The starting design was a 113-residue nanobody (VHH) modelled against an archaeal GTP-dependent dephospho-CoA kinase.

Target sequence: MGRKLVLTNSLRARLKEPLGELIRGEPEEVFELLKERVRDRKLITVGDVVTSNALRFGLKPWVAIVDGKAMRRPVEGTQELQVAWDRVLRLSNQPSTISGEAWSTIGSALRSGDTLVLVDGEEDLLTLVAVLCAPEGSVVIYGQPGEGVVLVEVSSSTKKAFREIVSSMRQVES

Starting nanobody: DVQLQASGGGSVQAGGSLRLSCVASQNLSSFIAIGWYRQVPGSQRERVALIYRDNLFYAGSVEGRFTISRDNAKNSIYLQMNNLKPEDSAVYYCRANNRNSYWGQGTQVTVSS

The two are predicted to dock like this:
Amino acid sequence: MGRKLVLTNSLRARLKEPLGELIRGEPEEVFELLKERVRDRKLITVGDVVTSNALRFGLKPWVAIVDGKAMRRPVEGTQELQVAWDRVLRLSNQPSTISGEAWSTIGSALRSGDTLVLVDGEEDLLTLVAVLCAPEGSVVIYGQPGEGVVLVEVSSSTKKAFREIVSSMRQVES
Amino acid sequence: DVQLQASGGGSVQAGGSLRLSCVASQNLSSFIAIGWYRQVPGSQRERVALIYRDNLFYAGSVEGRFTISRDNAKNSIYLQMNNLKPEDSAVYYCRANNRNSYWGQGTQVTVSS
Repeated sequence: MGRKLVLTNSLRARLKEPLGELIRGEPEEVFELLKERVRDRKLITVGDVVTSNALRFGLKPWVAIVDGKAMRRPVEGTQELQVAWDRVLRLSNQPSTISGEAWSTIGSALRSGDTLVLVDGEEDLLTLVAVLCAPEGSVVIYGQPGEGVVLVEVSSSTKKAFREIVSSMRQVES
Repeated sequence: DVQLQASGGGSVQAGGSLRLSCVASQNLSSFIAIGWYRQVPGSQRERVALIYRDNLFYAGSVEGRFTISRDNAKNSIYLQMNNLKPEDSAVYYCRANNRNSYWGQGTQVTVSS
């Protein structure tokens, strides 16, 4: 297994700031704007609410990373969200961490596309993995609670900045 | 058990149109998702159109040219394909999902230039 990365307190404070462009507004307004921003690019969503809203407002994520806790039904019992994707992968990820297996699992999802990654645990930090593994030109979005949606355009410069963030996390042997 | 019977394929010149049909053995309202896929021999299947609940989604390569629809009274799923291109040539499969996934047997579409 790969090494586990653990969030430090100082990095946690930094990550409360949006990692990209914050698009404020009600979900309907936000997702209408997102249709133009995404167009024919690959869309990756991280988080249950942003994923559900994307589908609701007519945007199908190419890859979605969710933990299933905010969905209307339990992940195992619903199956309803899962049928929007051709493949479902499962990943365990403890709170405030990036598990060593996250890189291979999310990397696999982003090589194939049309994949839902179901996370047992917490998916918040997996935005970092998604940006680093996604093809350049992709768009990654996640929710900013109480404010709106954050959009990250995947480029060599955003990957460089995100690698710096990941390199400041603490490595732990499991 | 659910059965899906796909039909409507054929040969057409580039720029032409075809309408694919898929008849389900049970009520379409029992499915959460209904889609059309295509496959060229030796390649992975590609989803070209999806109805997920009340939302329609299309692959970028077919957006604006293909329209997925359904007729609940006839238990039928359709794919209207307009402005066909040689690269649209493939076997087309319908798919329907509830808790399980069901596939039609496929129908060949051949577009000649």

Residues are numbered sequentially along each chain, rather than by an antibody scheme. All structures and the effect of every mutation came from computer predictions, not measurements.

The nanobody sat across two target helices and their adjoining loops. Its Ile32 and Ala33 (CDR1) and Asn97 (CDR3) gathered around target Val83. In CDR2, Tyr52 bridged the two helices, Arg53 paired with target Glu80, Asn55 hydrogen-bonded to the backbone of target Leu55, and Phe57 covered the loop beyond it. Framework Tyr37 and CDR3 Arg95 met target Asp86. Framework Arg47 formed a salt bridge to target Asp114 and a hydrogen bond to the Ala84 backbone, while lying near the like-charged Lys60.

Each variant was compared with the reference, meaning the best design up to that point, initially this one.

## Variant 1: F57R

The binder's Phe57, in CDR2, rested against target Leu55, Gly58, Leu59 and Lys60. Introduced into the reference, F57R produced a large loss in predicted binding, and the variant could not be placed reliably on the target. Arginine probably covered this patch less well than a flat, nonpolar ring, and it would also bring a positive charge near target Lys60.

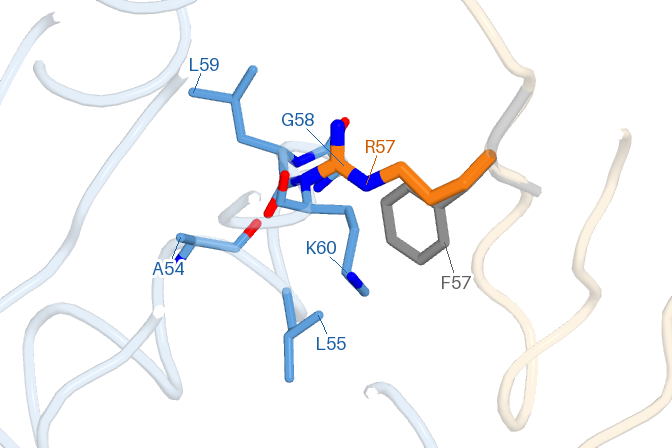
F57R overlaid on the earlier design's pose near target Leu55, Gly58, Leu59 and Lys60, with the old side chain gray, the new one orange and target residues blue. Only one of the repeated predictions is pictured each time, with dashes for its possible hydrogen bonds; the text follows the consensus of the predictions, so the two can differ.

## Variant 2: F57L

This mutation put leucine in place of the same ring, over target Leu55 and the Gly58 to Lys60 loop. The binder was predicted to be much looser than the reference, with no dependable pose. Since leucine is hydrophobic and uncharged, the result suggested that the breadth and flatness of phenylalanine mattered too.

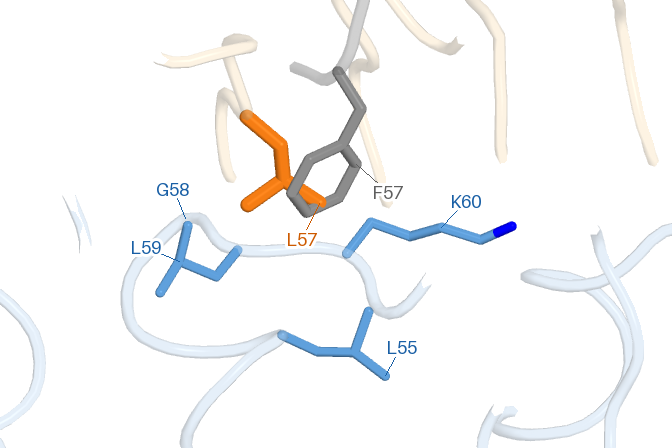
F57L beside target Leu55, Gly58, Leu59 and Lys60.

## Variant 3: A33W/R53M/N55A/F57S

In the reference, Ala33 touched target Val83, Arg53 paired with Glu80, Asn55 bonded to the Leu55 backbone, and Phe57 lay on the Gly58 to Lys60 loop. With all four replaced, modelled binding deteriorated sharply and the pose became uncertain. Losing the ring could have been enough, but the salt bridge and hydrogen-bonding side chain went too, and a tryptophan was added, so the blame could not be assigned.

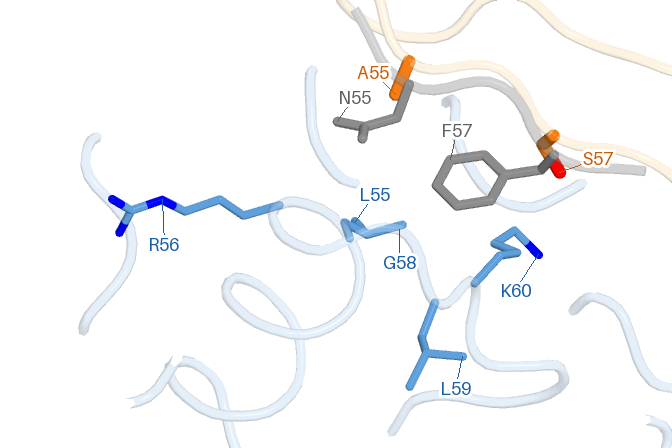
F57S and N55A overlaid on the earlier pose, with target Leu55, Arg56 and Gly58 to Lys60.

## Variant 4: I32H

Ile32, in CDR1, leaned on Glu80 and Val83 of the target helix. Carrying I32H, the predicted complex appeared less stable than the reference, though the drop was smaller than for the preceding variants. No trustworthy pose emerged. The more polar histidine was plausibly a poorer partner for Val83 and the carbon stem of Glu80.

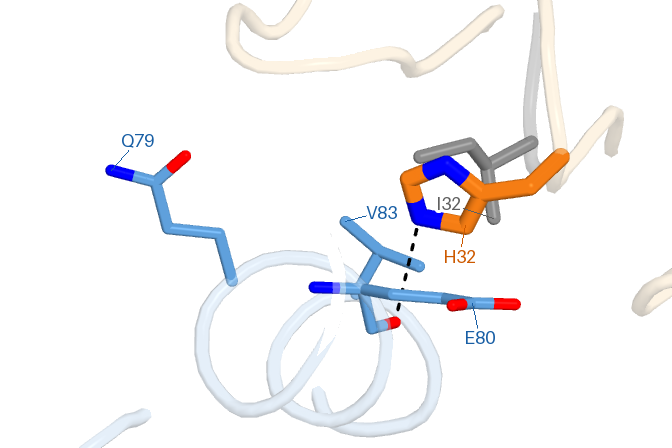
I32H next to target Gln79, Glu80 and Val83.

## Variant 5: Y52W/N55Y/F57R/R95I

Tyr52 contacted target Leu55, Glu80, Val83 and Ala84 and hydrogen-bonded to the Glu80 backbone. Asn55 and Phe57 held the region around target Leu55, and Arg95 formed a salt bridge with Asp86. This combination was expected to weaken binding greatly, and its placement was unresolved. F57R had already done as much alone, so little could be learned about the other mutations.

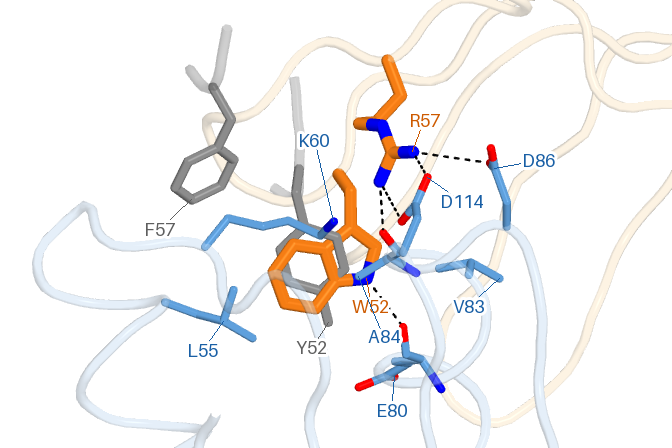
Y52W and F57R among target Leu55, Lys60, Glu80, Val83, Ala84, Asp86 and Asp114.

## Variant 6: L50V

Leu50, in CDR2, only grazed target Ala84. Introduced into the reference, L50V caused a large fall in computed binding and left no convincing pose. So faint a contact did not explain the size of the effect. The shorter, beta-branched valine may have left a gap or given less support to neighbouring binder side chains.

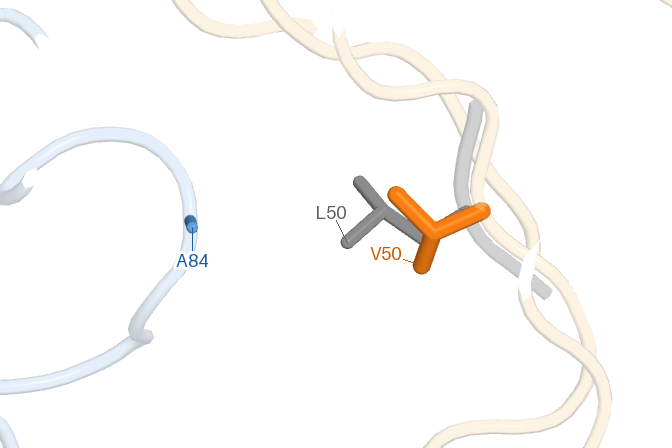
L50V near target Ala84.

## Variant 7: F57D

Here aspartate replaced the Phe57 ring lying on target Leu55, Gly58, Leu59 and Lys60. The prediction was a far looser binder than the reference, without a settled position. A negative charge might in principle pair with Lys60, but any such benefit apparently could not make up for the lost nonpolar surface.

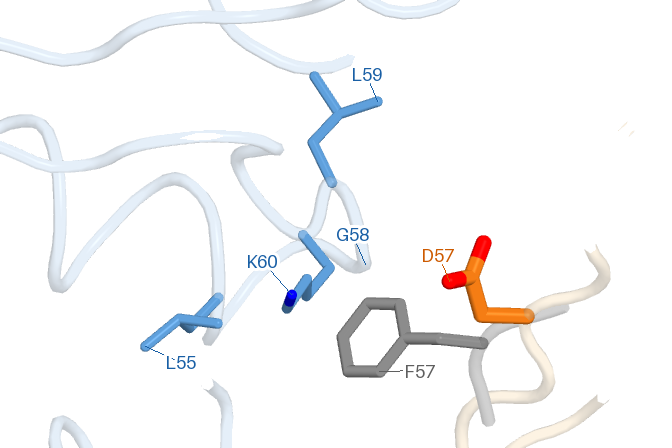
F57D with target Leu55 and the Gly58 to Lys60 loop.

## Variant 8: I32H/Y52F/F57Y/N97D

Ile32, Tyr52 and Asn97 all touched target Val83, Tyr52 also bonded to the Glu80 backbone, and Phe57 covered the loop after Leu55. Predicted binding deteriorated severely with these mutations, and no pose could be trusted. I32H alone had cost less, so the others probably added to the loss. Y52F removed a hydroxyl, F57Y added one, and N97D brought a negative charge toward an acidic surface, but none was tested separately.

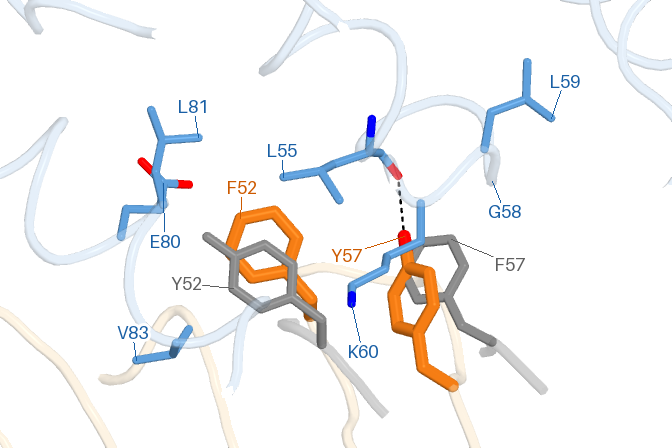
Y52F and F57Y with target Leu55, Gly58 to Lys60, Glu80, Leu81 and Val83.

## Variant 9: F57N

Asparagine took the place of Phe57 against target Leu55 and Gly58 to Lys60. Carrying F57N, the modelled complex appeared much less stable than the reference and had no well-defined arrangement. With positive, negative, aliphatic and now neutral polar replacements all faring badly, the simplest inference was that each lacked the ring's packing.

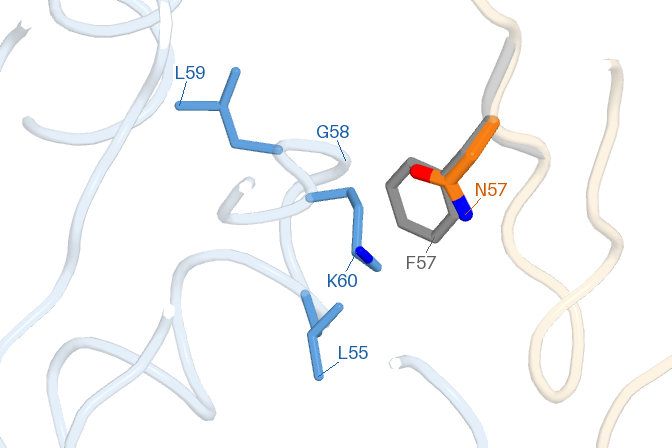
F57N overlaid on the earlier pose, beside target Leu55, Gly58, Leu59 and Lys60.

## Variant 10: N97R

Asn97, in CDR3, sat against target Val83 without a hydrogen bond to the target. N97R was expected to improve binding, and it became the new reference.

Arg97 kept the Val83 contact and added hydrogen bonds to the backbone of target Val83 and Trp85. The binder's Tyr37 also gained a hydrogen bond to target Asp86. Arginine probably suited this spot because its long stem could lie along the valine while its tip reached backbone carbonyls at the end of the helix.

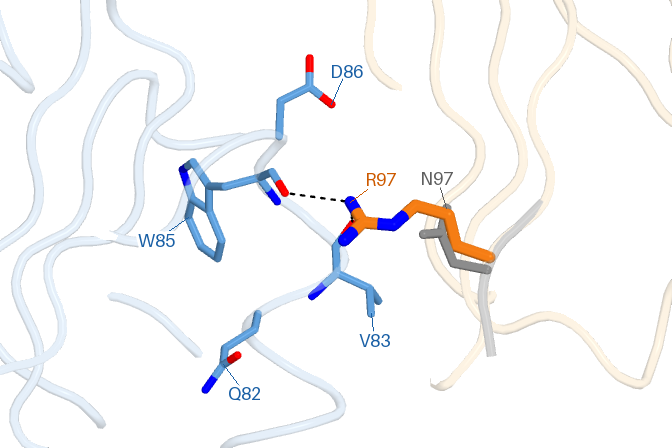
N97R beside target Gln82, Val83, Trp85 and Asp86.

## Variant 11: F57L

With Arg97 in place, Phe57 still lay on target Leu55, Gly58, Leu59 and Lys60. Introduced into this reference, F57L again produced a large predicted loss in binding, with no reliable pose. The added hydrogen bonds from CDR3 evidently did not compensate for removing the CDR2 ring.

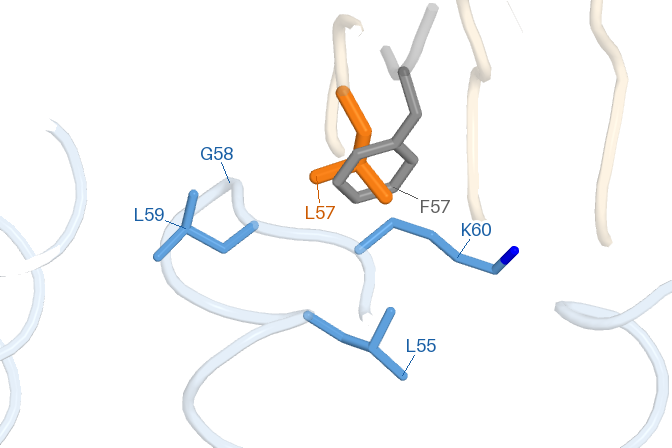
F57L against target Leu55 and Gly58 to Lys60.

## Variant 12: L50F

In the reference, Leu50 made only glancing contact with target Lys60 and Ala84. With L50F, the binder was predicted to be tighter, and the mutation was carried forward alongside N97R.

Phe50 packed against target Lys60, presumably along the lysine's hydrocarbon stem. Taken with the loss from valine, this suggested a space that leucine had underfilled, where a larger side chain could reach the target.

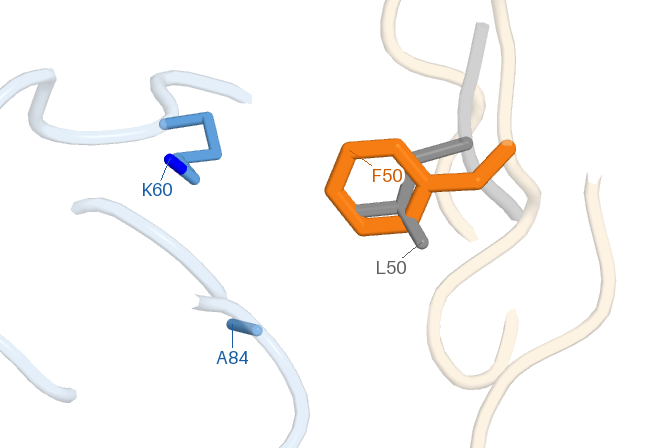
L50F with target Lys60 and Ala84.

## Variant 13: R97S

Arg97 lay along target Val83 and hydrogen-bonded to the backbone of Val83 and Trp85. With R97S, computed binding deteriorated relative to the reference, so arginine stayed.

Ser97 still touched Val83, and the binder's Ala33 regained its packing there, but both hydrogen bonds disappeared. Like the original asparagine, serine seemed too short to make them, supporting the idea that reach was arginine's advantage.

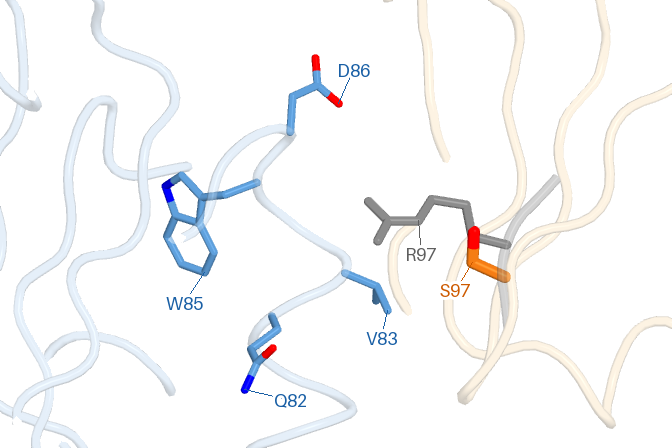
R97S near target Gln82, Val83, Trp85 and Asp86.

## Variant 14: R53M/N55A/F57N/R99Y

Arg53 packed and paired with target Glu80, Asn55 bonded to the Leu55 backbone, Phe57 covered the adjoining loop, and Arg99 in CDR3 just brushed Gln79. Carrying these mutations, the predicted complex appeared far less stable than the reference, and its geometry was uncertain. F57N had been very costly alone and could have masked any help or harm from the rest.

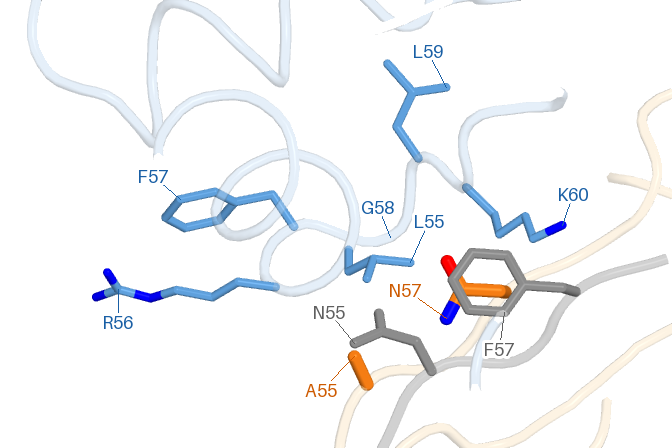
The binder's F57N and N55A, with the target's stretch from Leu55 to Lys60.

## Variant 15: I32F/N55V/L56K/R99Y

Ile32 rested on target Glu80 and Val83, and Asn55 bonded to the Leu55 backbone. The binder's Leu56 had no consistent target contact, and Arg99 skimmed Gln79. Together, the mutations were expected to improve binding, and all four joined the reference.

Phe32 extended across target Gln79, Glu80 and Val83, while Tyr99 settled against Gln79. Val55 lacked the hydrogen bond and only lightly touched target Leu55, Arg56 and Gly58, and Lys56 made no lasting contact. The binder's Ala33 also picked up packing on Val83, as did Phe50 on Ala84. Broader aromatic coverage of the helix was a plausible explanation, although no single mutation could be credited. The Asn55 hydrogen bond appeared dispensable in this setting.

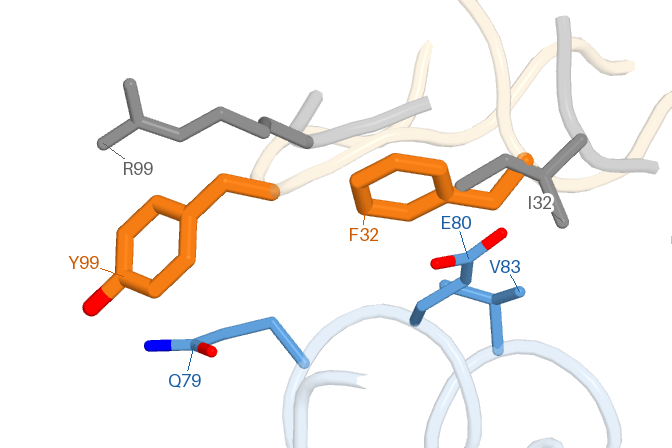
I32F and R99Y beside target Gln79, Glu80 and Val83.

## Variant 16: A33W/R53M/F57N/R97N

Ala33 and Arg97 contacted target Val83, Arg97 also bonded to the Trp85 backbone, Arg53 paired with Glu80, and Phe57 lay on the loop after Leu55. Introduced into the reference, this set produced a steep drop in modelled binding and no credible pose. It removed the Phe57 ring and reversed the earlier gain at position 97, so the contributions of A33W and R53M remained unknown.

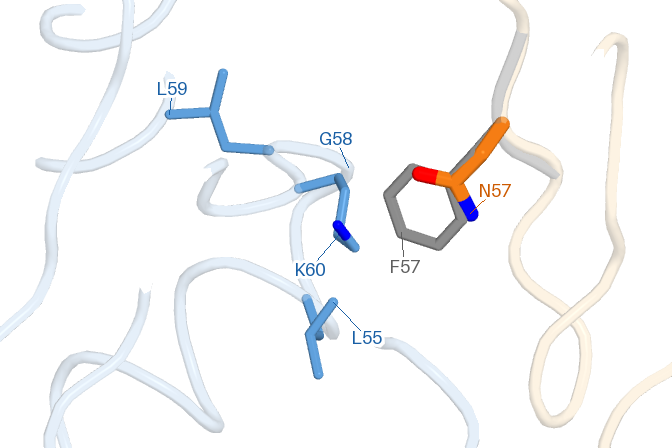
F57N overlaid on the earlier pose, with target Leu55 and Gly58 to Lys60.

## Variant 17: A33S/Y52K/R53H/R97Y

Ala33, Tyr52 and Arg97 surrounded target Val83. Tyr52 also touched Leu55, Glu80 and Ala84 and bonded to the Glu80 backbone, while Arg53 paired with Glu80 and Arg97 bonded to the Trp85 backbone. The variant was predicted to bind much more loosely than the reference and could not be positioned with confidence. Phe57 alone was therefore apparently insufficient. Replacing the central tyrosine with lysine was a reasonable suspect, but both arginines and the alanine changed with it.

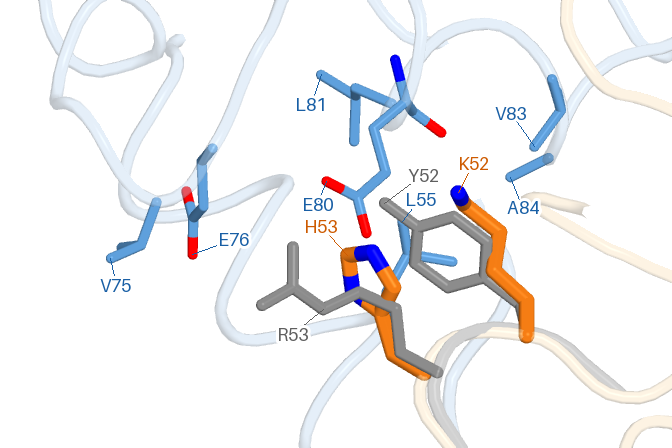
Y52K and R53H overlaid on the earlier pose, with target Leu55, Glu80, Val83, Ala84 and nearby residues.

## Variant 18: A33P

Ala33, in CDR1, set its methyl group against target Val83. With A33P, predicted binding deteriorated greatly and no clear pose remained. Proline restricts the backbone and lacks an amide hydrogen, so it may have distorted this part of CDR1 or crowded the valine.

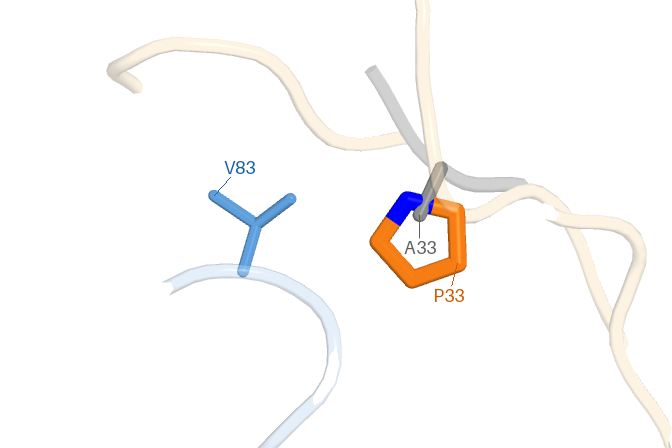
A33P next to target Val83.

## What the predictions favor for this target

The best design was variant 15, which carried I32F/L50F/N55V/L56K/N97R/R99Y relative to the start. Its predicted binding was far better than the starting design's, though confidence in the modelled interface was only moderate.

Final nanobody: DVQLQASGGGSVQAGGSLRLSCVASQNLSSFFAIGWYRQVPGSQRERVAFIYRDVKFYAGSVEGRFTISRDNAKNSIYLQMNNLKPEDSAVYYCRARNYNSYWGQGTQVTVSS

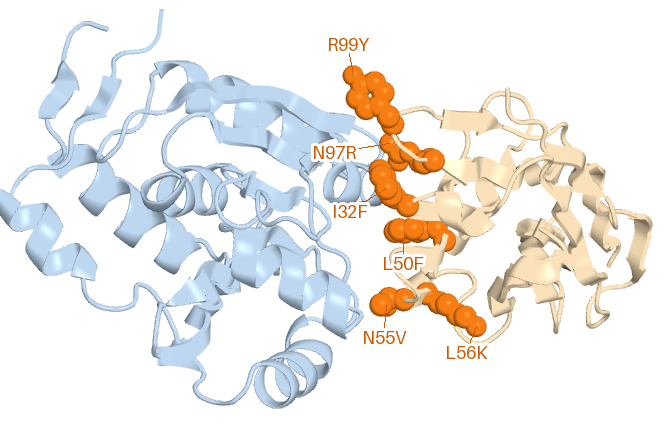
The whole final complex, with the target pale blue, the binder pale orange and side chains that differ from the start shown as orange spheres.

The predictions favored aromatic coverage of the target's two helices and the Gly58 to Lys60 loop. The evidence was strongest for binder Phe57 on that loop and Leu55, followed by Phe50 against Lys60 and Ala84. Phe32 and Tyr99 covered the helix around target Gln79, though they were only favored as part of a group. Tyr52 linked the helices and Ala33 fitted against Val83.

Around this packing, the predictions favored long hydrogen-bond donors, most clearly Arg97 reaching the target's Trp85 backbone. The final design also paired Arg53 with target Glu80, Arg95 with Asp86, and Arg47 with Asp86 and Asp114, while Tyr37 hydrogen-bonded to Asp86. Those residues, like Tyr52, were never mutated individually, so their importance was only inferred. Positions 55 and 56 appeared more tolerant.

The changes to avoid, on these predictions, were a nonaromatic residue at binder position 57, a smaller side chain at 50, a short one at 97, histidine at 32 and proline at 33.